Designing an antibody Fv against a LysR family regulator

The target is a LysR family transcriptional regulator from Pseudomonadota: MRQGGDPYADPEPSSVPRSEAHLSIRIDLTTGRFGPGKAALLRAIGETGSISAAARTLGMSYARAWHLTEDMNAVFRERLVDTFAGGNRRGGASLTPTGEQVLEIYESIRAEAEQAVAKELAAIDSMRG

Starting Fv, with heavy (HC) and light (LC) chains each numbered sequentially: VH: QVQLQQPGAELVKPGASVKLSCKASGYTFTDYFMHWVKQRPGRGLEWIGRIHPRNGVTAYNEKFKSKATLQVDKPSSTAYMQLSSLTSEDSAVYYCARGGKYSPYKIEYWGQGTTLTVSS VL: QAVVTQESALTTSPGETVTLTCRSSTGAVASGHRANWVQEKPDHLFTGLIGGTTKRFPGVPARFSGSLIGDKAALTITGGQTEDEAIYFCALATSTSSVFGGGTKLTVL

Predicted starting complex, target first:
């Protein structure tokens, strides 16, 4: 019997305030969840070329970044992140073609959803104190 | 539309340094890798390196590691490549090219190139 | 380091299908490499065609397709047109490097 909540639940992104309302979208699949935290990590891995650099960019521990990476690689039929050993003491990481596609689709979903409800977002944003 | 604007020509003396520019427009500059490529007549294309503007992370062809330095200026959406200790072997056309959004592998949109002439 | 080899020249005719190939000196073009195909037309006009080995960039005509054939990356032009006369470069990329081939001059007669 699993205890309490899932310790590897998709993490919240940075709490830096935004100038406009925006959507935070988590996609629940039968195999797991893919939300803004995993998307941000996947993007940072692609842009930096390493899991440790991505973790630093996002202000999370390497251990947490590694577990999120393992989790997202288990959610989908194919890996999203490849790791490779460096020749000496450096390893690295990159997105697989599936990882690029999943991230592209996720960002498209969020953008299209925000566009579709732009008036509602503006209305709610105008009600904030 | 995506555009990468490069000066057409630069004339410099041997031993000097030059900083070649590539001004991007029509897309979010910080979202995509930028590559630099050298072309000499009859010698095909040589990849020099790439930089991601958001984080400044670079990778270089080993041949160019002591020759080229890649930089960006985010406010002006401009990528730069500095070439040092110029010799006649550095005379070539140099292109910037926009890479992928999420990965370093792709090379998609090309600038028109800057013809660098190193001459005494 | 790897040497990337392409046919130096190929000739085709309008309407014909032609396949250009791209081979690495270090073995099969496989996982860990991604092929890019770039077209050069007169006056140094470069246009990216294919990235990630198989993905056409936006705006590239559907007659261009990328694939793996055996141990090589391939660019296939299905129903080639006279404006496809150009030099085609392959680049084989890893996460930290890219190596261009020597280019294939395609003549369309």
């Amino acid at each position: 019997m699993r205890q309490g909540g899932d310790p590897y639940a998709d993490p919240e992104p940075s709490s830096v305030p935004r100038s406009e309302a925006h959507l935070s979208i988590r996609i629940d699949l039968t195999t797991g969840r893919f939300g803004p935290g995993k998307a941000a990590l996947l993007r940072a891995i692609g842009e930096t070329g390493s899991i440790s650099a991505a973790a630093r960019t996002l202000g999370m521990s390497y251990a947490r970044a590694w577990h999120l990476t393992e989790d997202m690689n288990a959610v989908f039929r194919e890996r999203l992140v490849d790791t490779f050993a460096g020749g000496n003491r450096r390893g690295g990481a990159s997105l697989t073609p599936t990882g690029e596609q999943v991230l592209e689709i996720y960002e498209s979903i969020r953008a299209e959803a925000e566009q579709a409800v732009a008036k509602e977002l503006a209305a709610i944003d105008s009600m904030r104190g | 539309q995506v555009q990468l604007q490069q000066p057409g020509a630069e004339l410099v003396k041997p031993g000097a340094s030059v900083k070649l520019s590539c001004k991007a427009s029509g897309y979010t500059f910080t979202d995509y890798f930028m590559h630099w490529v050298k072309q000499r007549p009859g010698r095909g294309l040589e990849w020099i390196g790439r930089i991601h503007p958001r984080n400044g992370v670079t990778a270089y062809n080993e041949k160019f590691k002591s020759k080229a330095t890649l930089q960006v200026d985010k406010p002006s959406s401009t990528a730069y490549m500095q070439l040092s200790s110029l010799t006649s072997e550095d005379s070539a056309v140099y292109y910037c090219a926009r890479g992928g959004k999420y990965s370093p592998y792709k090379i998609e949109y090309w600038g028109q190139g800057t013809t660098l002439t190193v001459s005494s | 380091q790897a040497v990337v080899t392409q046919e130096s020249a190929l000739t085709t005719s309008p309407g014909e299908t032609v396949t250009l190939t791209c081979r690495s000196s270090t073995g099969a073009v496989a996982s860990g490499h991604r092929a890019n195909w770039v077209q050069e037309k007169p006056d140094h006009l470069f246009t990216g065609l294919i990235g990630g080995t198989t993905k056409r960039f936006p705006g590239v005509p559907a007659r261009f397709s990328g694939s793996l054939i055996g141990d090589k990356a391939a660019l296939t032009i299905t129903g080639g047109q006279t404006e496809d006369e150009a030099i085609y470069f392959c680049a084989l990329a890893t996460s930290t490097s890219s190596v261009f081939g020597g280019g294939t001059k395609l003549t369309v007669l």

All structures and binding effects here are computational predictions, not experimental measurements.

1. LC H33, in CDR-L1, makes no lasting contact with the target. How does the mutant LC H33G compare with the starting design, our initial reference? Prediction: It is predicted to bind far more weakly, so the reference stays. No reliable bound structure emerges, and contacts do not explain the loss, though glycine may leave the loop too flexible.

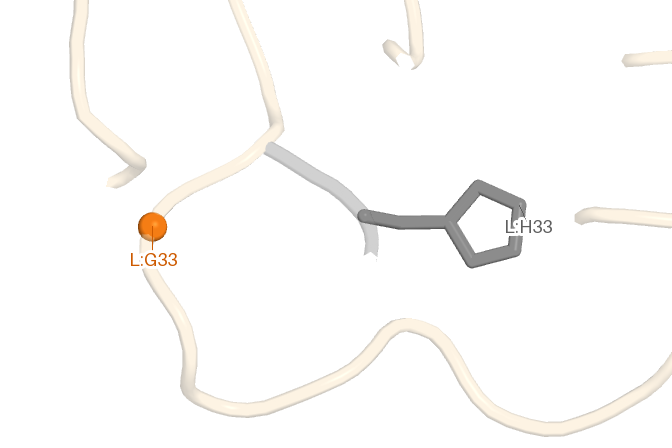
LC H33G overlaid on the reference pose, with the old side chain gray and the new one orange; target residues, blue in close-ups, are too distant to appear here. Here and below, any dashes link polar atoms that lie close in one sampled model; the description keeps to bonds found in a majority of the models.

2. In CDR-H3, HC Y102 lies against target R43, L103, E104 and E107, while HC P104 grazes target G46. What do HC Y102H and P104L do together? Prediction: They are expected to reduce affinity greatly and are dropped. The mutant cannot be placed with confidence. The smaller, more polar histidine may cover the target helices poorly, but leucine could also disturb the loop.

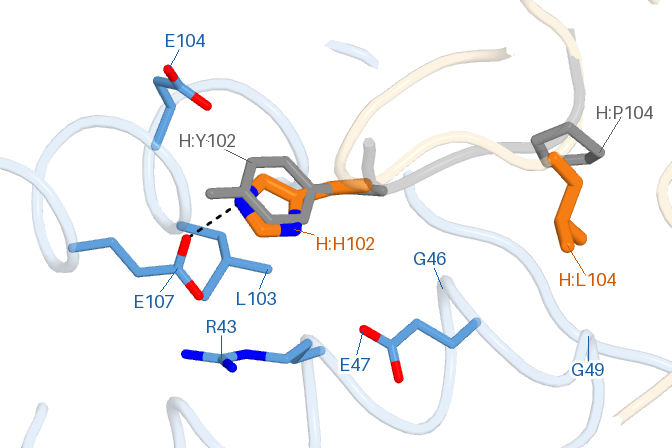
HC Y102H and P104L with target R43, G46, L103, E104 and E107.

3. HC F33, in CDR-H1, rests on target E47, and HC S103, in CDR-H3, hydrogen-bonds to target E100. What follows from HC F33L with S103F? Prediction: The pair is predicted to impair binding severely and is not kept. The binding geometry is uncertain. Phenylalanine cannot supply serine's hydrogen bond and may be too bulky here, although either change could be responsible.

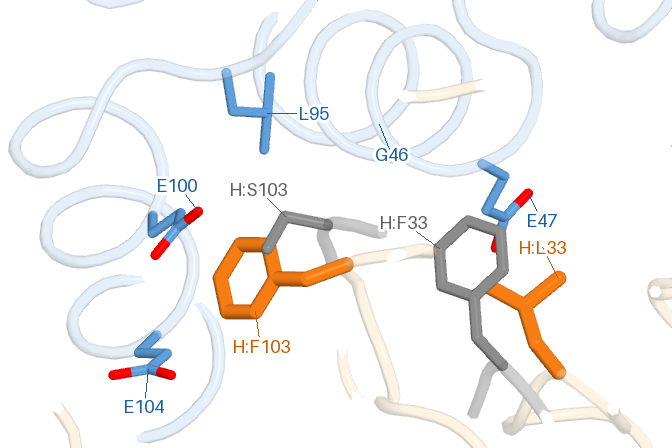
HC S103F and F33L with target G46, E47, L95, E100 and E104.

4. HC S103 bonds to target E100, and HC P104 only brushes target G46. How does a mutant with HC S103N and P104V fare? Prediction: It is predicted to bind more tightly and becomes the reference. In a shifted pose, HC N103 makes only light contacts, while the HC V104 backbone hydrogen-bonds to target S94. HC K101 trades a like-charged neighbour, target R43, for a salt bridge with target E104, and HC Y102 exchanges target R43 and E107 for G46 and E47. Replacing proline frees a backbone NH and may let the loop settle better, though neither change is tested alone.

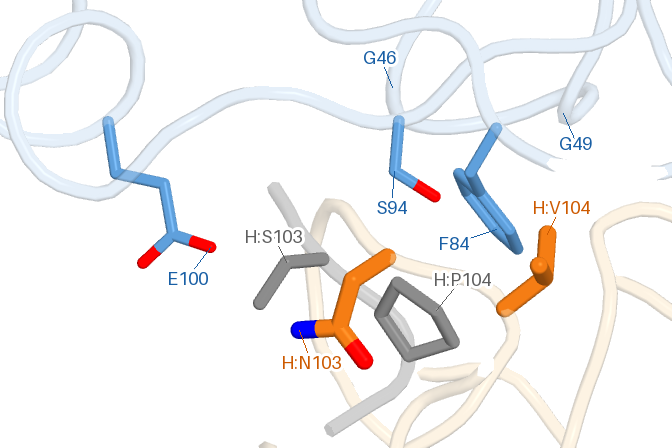
HC S103N and P104V with target G46, G49, F84, S94 and E100.

5. HC F33 now touches target E47 and T48, and HC N55, in CDR-H2, hydrogen-bonds to the target E47 backbone. What is the effect of HC F33Y with N55H? Prediction: Affinity is expected to stay about the same, and the reference stands. The tyrosine hydrogen-bonds to the target backbone along G46 to G49, the histidine bonds to target E47, and HC K106 pairs with target E100. However, the bond from HC Y102 to target E104 is lost, as is packing against target F84, so gains and losses may cancel.

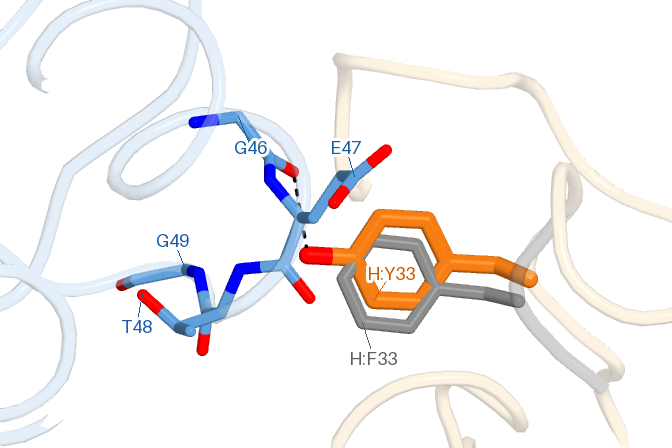
HC F33Y with target G46, E47, T48 and G49.

6. LC G32, in CDR-L1, skims target F84 and A85, and LC T96, in CDR-L3, just reaches target G86. What happens with LC G32Q and T96V? Prediction: These changes are expected to enhance affinity, and both enter the reference. LC Q32 grazes target F84, LC V96 grazes target G92, and HC Y102 loses its hydrogen bond to target E104. These contacts do not account for the gain.

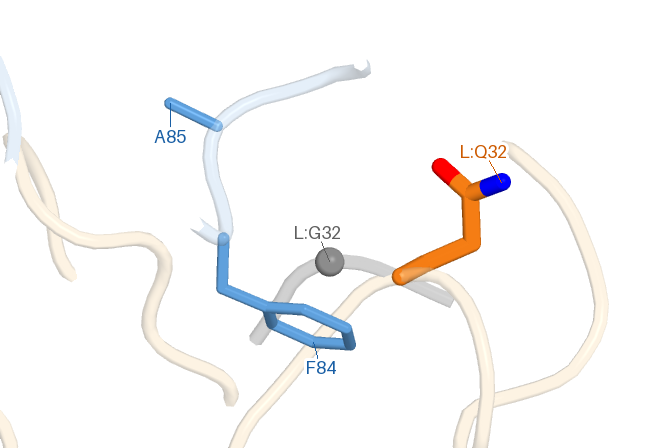
LC G32Q with target F84 and A85.

7. HC R50, in CDR-H2, has no persistent target partner, while the HC V104 backbone bonds to target S94. How do HC R50T and V104Q affect binding? Prediction: The mutant is predicted to bind much more weakly and is set aside. The glutamine bonds to target S94, but the Fv moves, and HC F33 and H52 come off target E47 despite new hydrogen bonds from HC R54 and N55. Either original residue may help hold the loops in position.

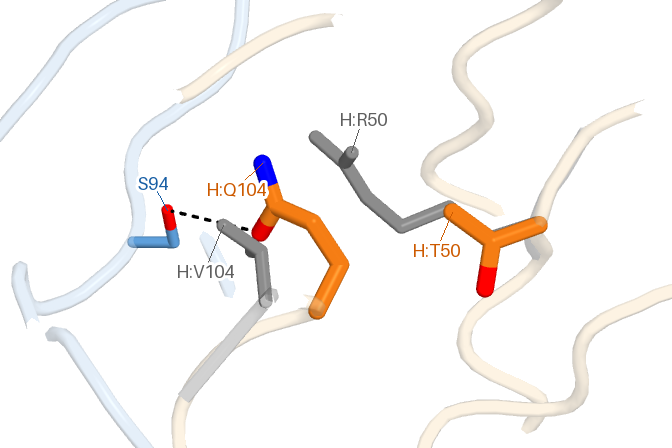
HC V104Q and R50T with target S94, the reference overlaid on the mutant's pose.

8. HC Y105, in CDR-H3, lies against target F84 and S94. LC R34, in CDR-L1, also meets target F84 and forms a salt bridge with target D82. What results from HC Y105L with LC R34L? Prediction: They are predicted to impair binding and are not adopted. HC L105 still reaches target F84, but LC L34 has no steady contact. This partly polar strand surface probably suits side chains that offer charge or hydrogen bonding as well as bulk.

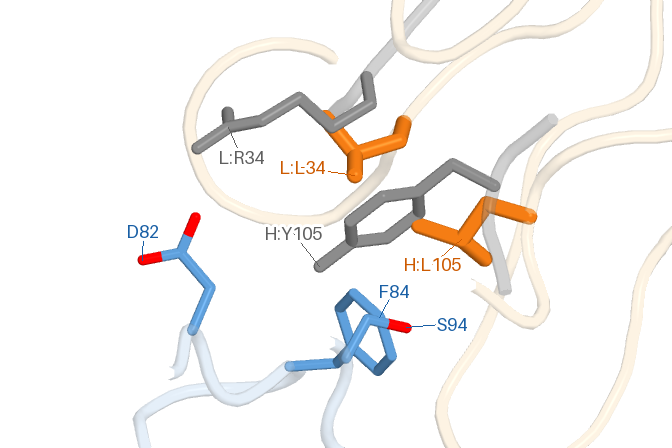
HC Y105L and LC R34L with target D82, F84 and S94.

9. HC H52, in CDR-H2, sits against target E47, and HC Y105 against target F84 and S94. What about HC H52D with Y105W? Prediction: The pair is expected to reduce affinity sharply, leaving the reference in place. No dependable pose is found. Aspartate may repel target E47, and tryptophan may be too large for the tyrosine's site.

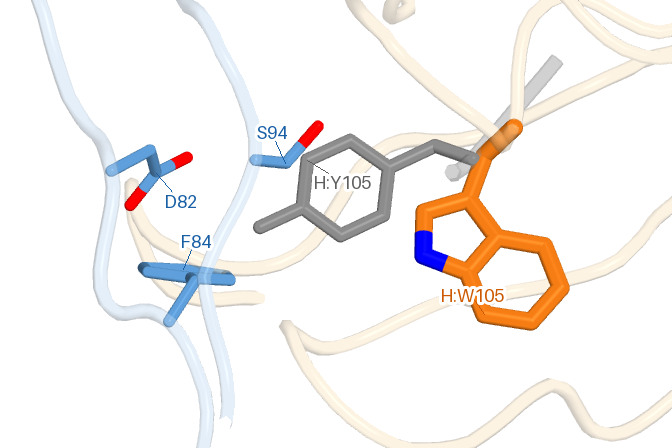
HC Y105W overlaid on the reference pose, with target D82, F84 and S94.

10. HC F33 contacts target E47, and HC V57, in CDR-H2, contacts target T48. How does HC F33L with V57A compare? Prediction: This mutant is predicted to bind far more weakly and is discarded. The leucine hardly reaches target E47, and the alanine loses contact. The pose shifts, adding backbone bonds from HC N103 and V104 to target G46 but removing HC R54 packing and the HC N55 bond at target E47. Lost contact at this helix end may outweigh the gains.

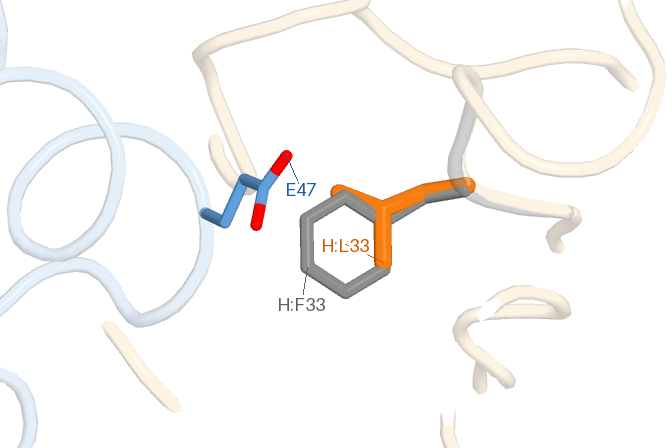
HC F33L with target E47, the reference overlaid on the mutant's pose.

11. The HC F33 ring rests on target E47. What does HC F33A do alone? Prediction: It is predicted to improve binding and joins the reference. Alanine has no steady contact itself, but the pose shifts. HC V104 now lies against target E47 and bonds backbone to backbone with target G46, while HC Y102 leaves target G46 and E47 and regains its bond to target E104. A very small side chain probably makes room for CDR-H3. Leucine may not do so as well, or its accompanying changes may have masked a benefit.

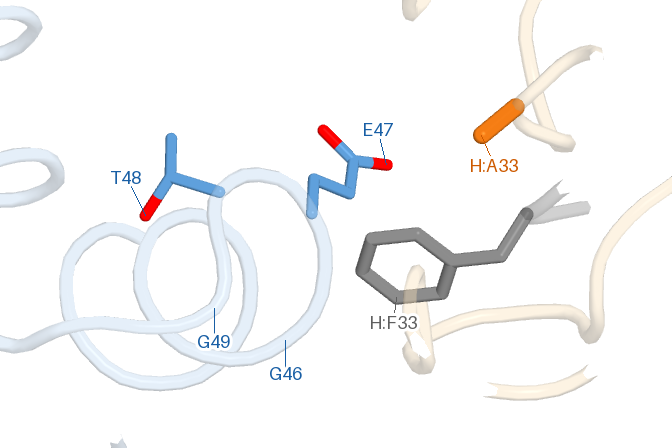
HC F33A with target G46, E47, T48 and G49.

12. HC R54, in CDR-H2, forms a salt bridge with target E47, close to the like charge of target R43. HC Y102 touches target E100 and L103 and bonds to target E104. What do HC R54Y and Y102W bring? Prediction: They are expected to reduce affinity greatly and are dropped. HC Y54 only brushes target E47. HC W102 spreads over target R43, G46, L95, E100 and L103 without bonding to E104, and LC R34 loses its bond to target S94. Broader packing apparently cannot replace these polar interactions.

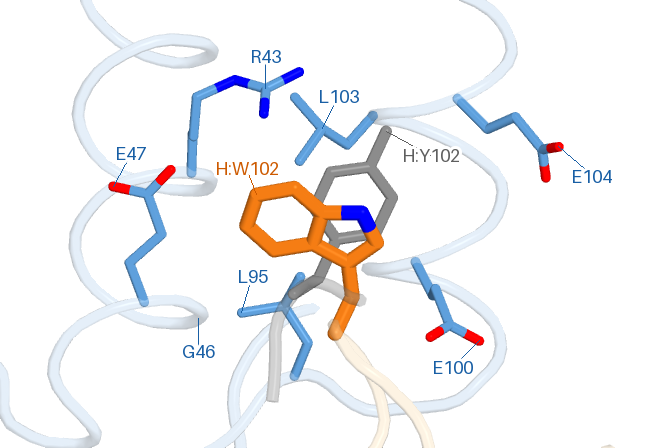
HC Y102W with target R43, G46, L95, E100, L103 and E104.

13. HC Y102 hydrogen-bonds to target E104, and LC S95, in CDR-L3, to the backbone of target R90 and G91. Where do HC Y102F and LC S95N leave binding? Prediction: It is predicted to be essentially unchanged, and the reference is retained. HC F102 lies against target R43, L103 and E104, while LC N95 makes only glancing contacts. LC Q32 loses its bonds to target G86 and G87, but HC N55 regains one to target E47. This suggests that the ring at HC 102 matters more than its hydroxyl.

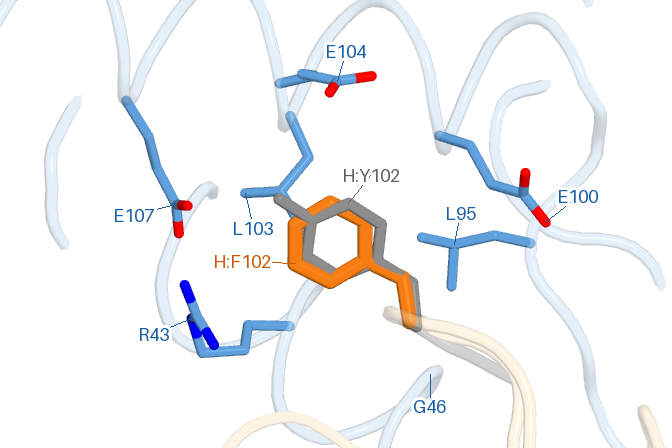
HC Y102F with target R43, E100, L103 and E104.

14. HC R50 lightly touches target T48, and LC V96 has no lasting contact. How does a mutant with HC R50F and LC V96I behave? Prediction: It is predicted to bind much more weakly and is not kept. HC F50 meets target F84 in an altered pose, while LC I96 still lacks a partner. LC R34 gains a salt bridge with target D82, but HC K101 and Y102 lose their polar links to target E104. As in mutant 7, removing HC R50 may unsettle the loops, though neither mutant isolates it.

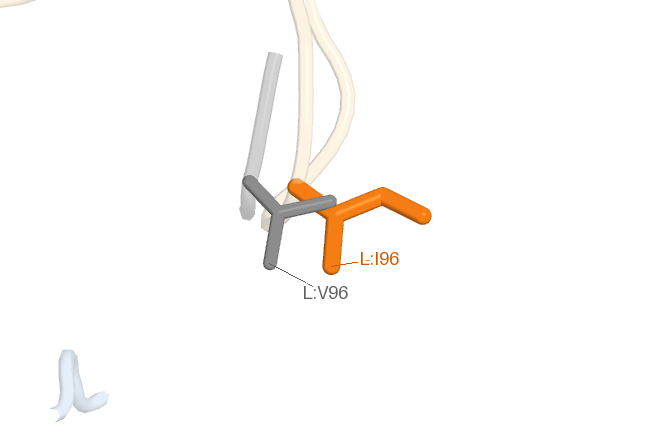
LC V96I, the reference overlaid on the mutant's pose, with no target residue near enough to draw.

15. HC V104 bonds to the target G46 backbone and nestles against target E47 and T48. What does HC V104I do? Prediction: This single change is predicted to impair binding, so valine stays. Isoleucine keeps the same contacts, but LC Q32 loses its backbone bond to target G86. The local contacts offer no explanation, although the extra bulk may nudge the Fv enough to affect the LC.

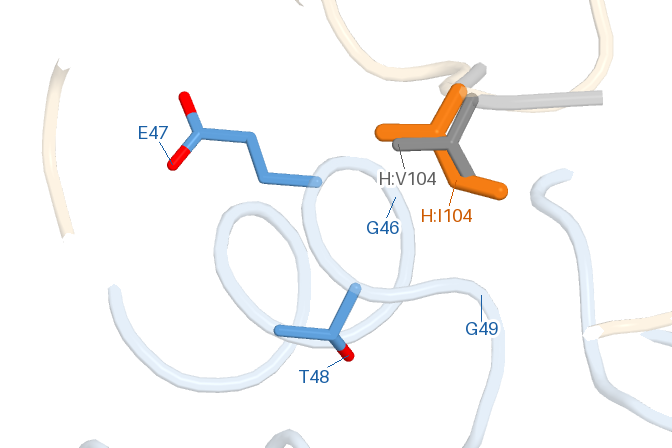
HC V104I with target G46, E47, T48 and G49.

16. HC H52 leans on target E47, and HC N103 grazes target G46, S94 and E100. What comes of HC H52F with N103S? Prediction: The pair is expected to reduce affinity and is left out. Phenylalanine still meets target E47, serine brushes target G46 and E100, and HC V104 loses contact with target T48. Histidine may suit the acidic neighbour better, or asparagine may support the shape of CDR-H3.

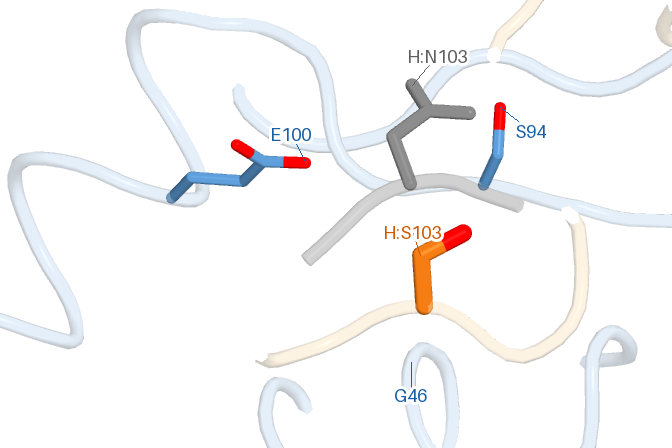
HC N103S with target G46, S94 and E100.

17. HC R54 pairs with target E47, while HC Y102 covers target E100, L103 and E104. How do HC R54L and Y102D fare? Prediction: They are predicted to impair binding severely, and the reference holds. No trustworthy pose results. Leucine cannot form the salt bridge, and aspartate replaces an aromatic ring with a charge that the target glutamates probably repel.

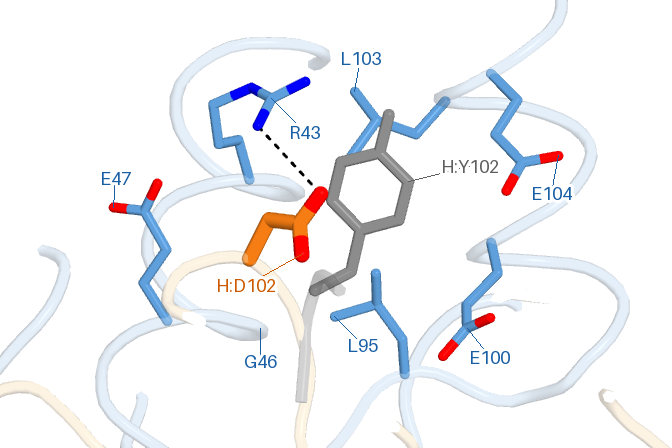
HC Y102D with target R43, E47, E100, L103 and E104.

The best design is mutant 11, carrying HC F33A, S103N and P104V with LC G32Q and T96V. Its interface is modelled with confidence, and it is predicted to bind far more tightly than the starting design.

Final sequence: VH: QVQLQQPGAELVKPGASVKLSCKASGYTFTDYAMHWVKQRPGRGLEWIGRIHPRNGVTAYNEKFKSKATLQVDKPSSTAYMQLSSLTSEDSAVYYCARGGKYNVYKIEYWGQGTTLTVSS VL: QAVVTQESALTTSPGETVTLTCRSSTGAVASQHRANWVQEKPDHLFTGLIGGTTKRFPGVPARFSGSLIGDKAALTITGGQTEDEAIYFCALATSVSSVFGGGTKLTVL

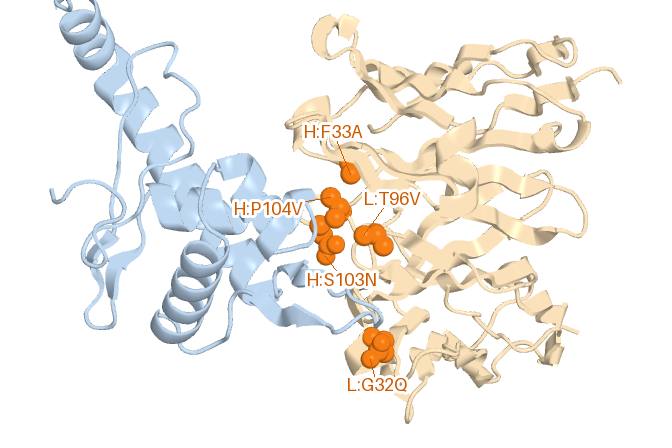
The final complex, with the target pale blue, the binder pale orange and side chains that differ from the start as orange spheres.

On the target's helices, the predictions favor positive charges facing glutamates: HC R54, K101 and K106 pair with target E47, E104 and E100, respectively. They also favor tyrosine at HC 102 against target L103 and E104, with phenylalanine apparently tolerated. Around target G46 to T48, the preferred combination is histidine at HC 52, a small alanine at HC 33, asparagine at HC 103 and valine at HC 104, where even isoleucine is expected to reduce affinity.

On the target's strands and loop, the predictions favor side chains that both pack and hydrogen-bond, with HC Y105 and LC R34 meeting target F84 and S94. LC S31, Q32 and S95 bond to the target backbone between A85 and G91.

They argue against glycine at LC 33. Less certainly, because these changes come in pairs, they also disfavor acidic residues at HC 52 or 102, histidine or tryptophan at HC 102, phenylalanine at HC 103, leucine at HC 33, and replacing HC R50, HC R54, HC Y105 or LC R34.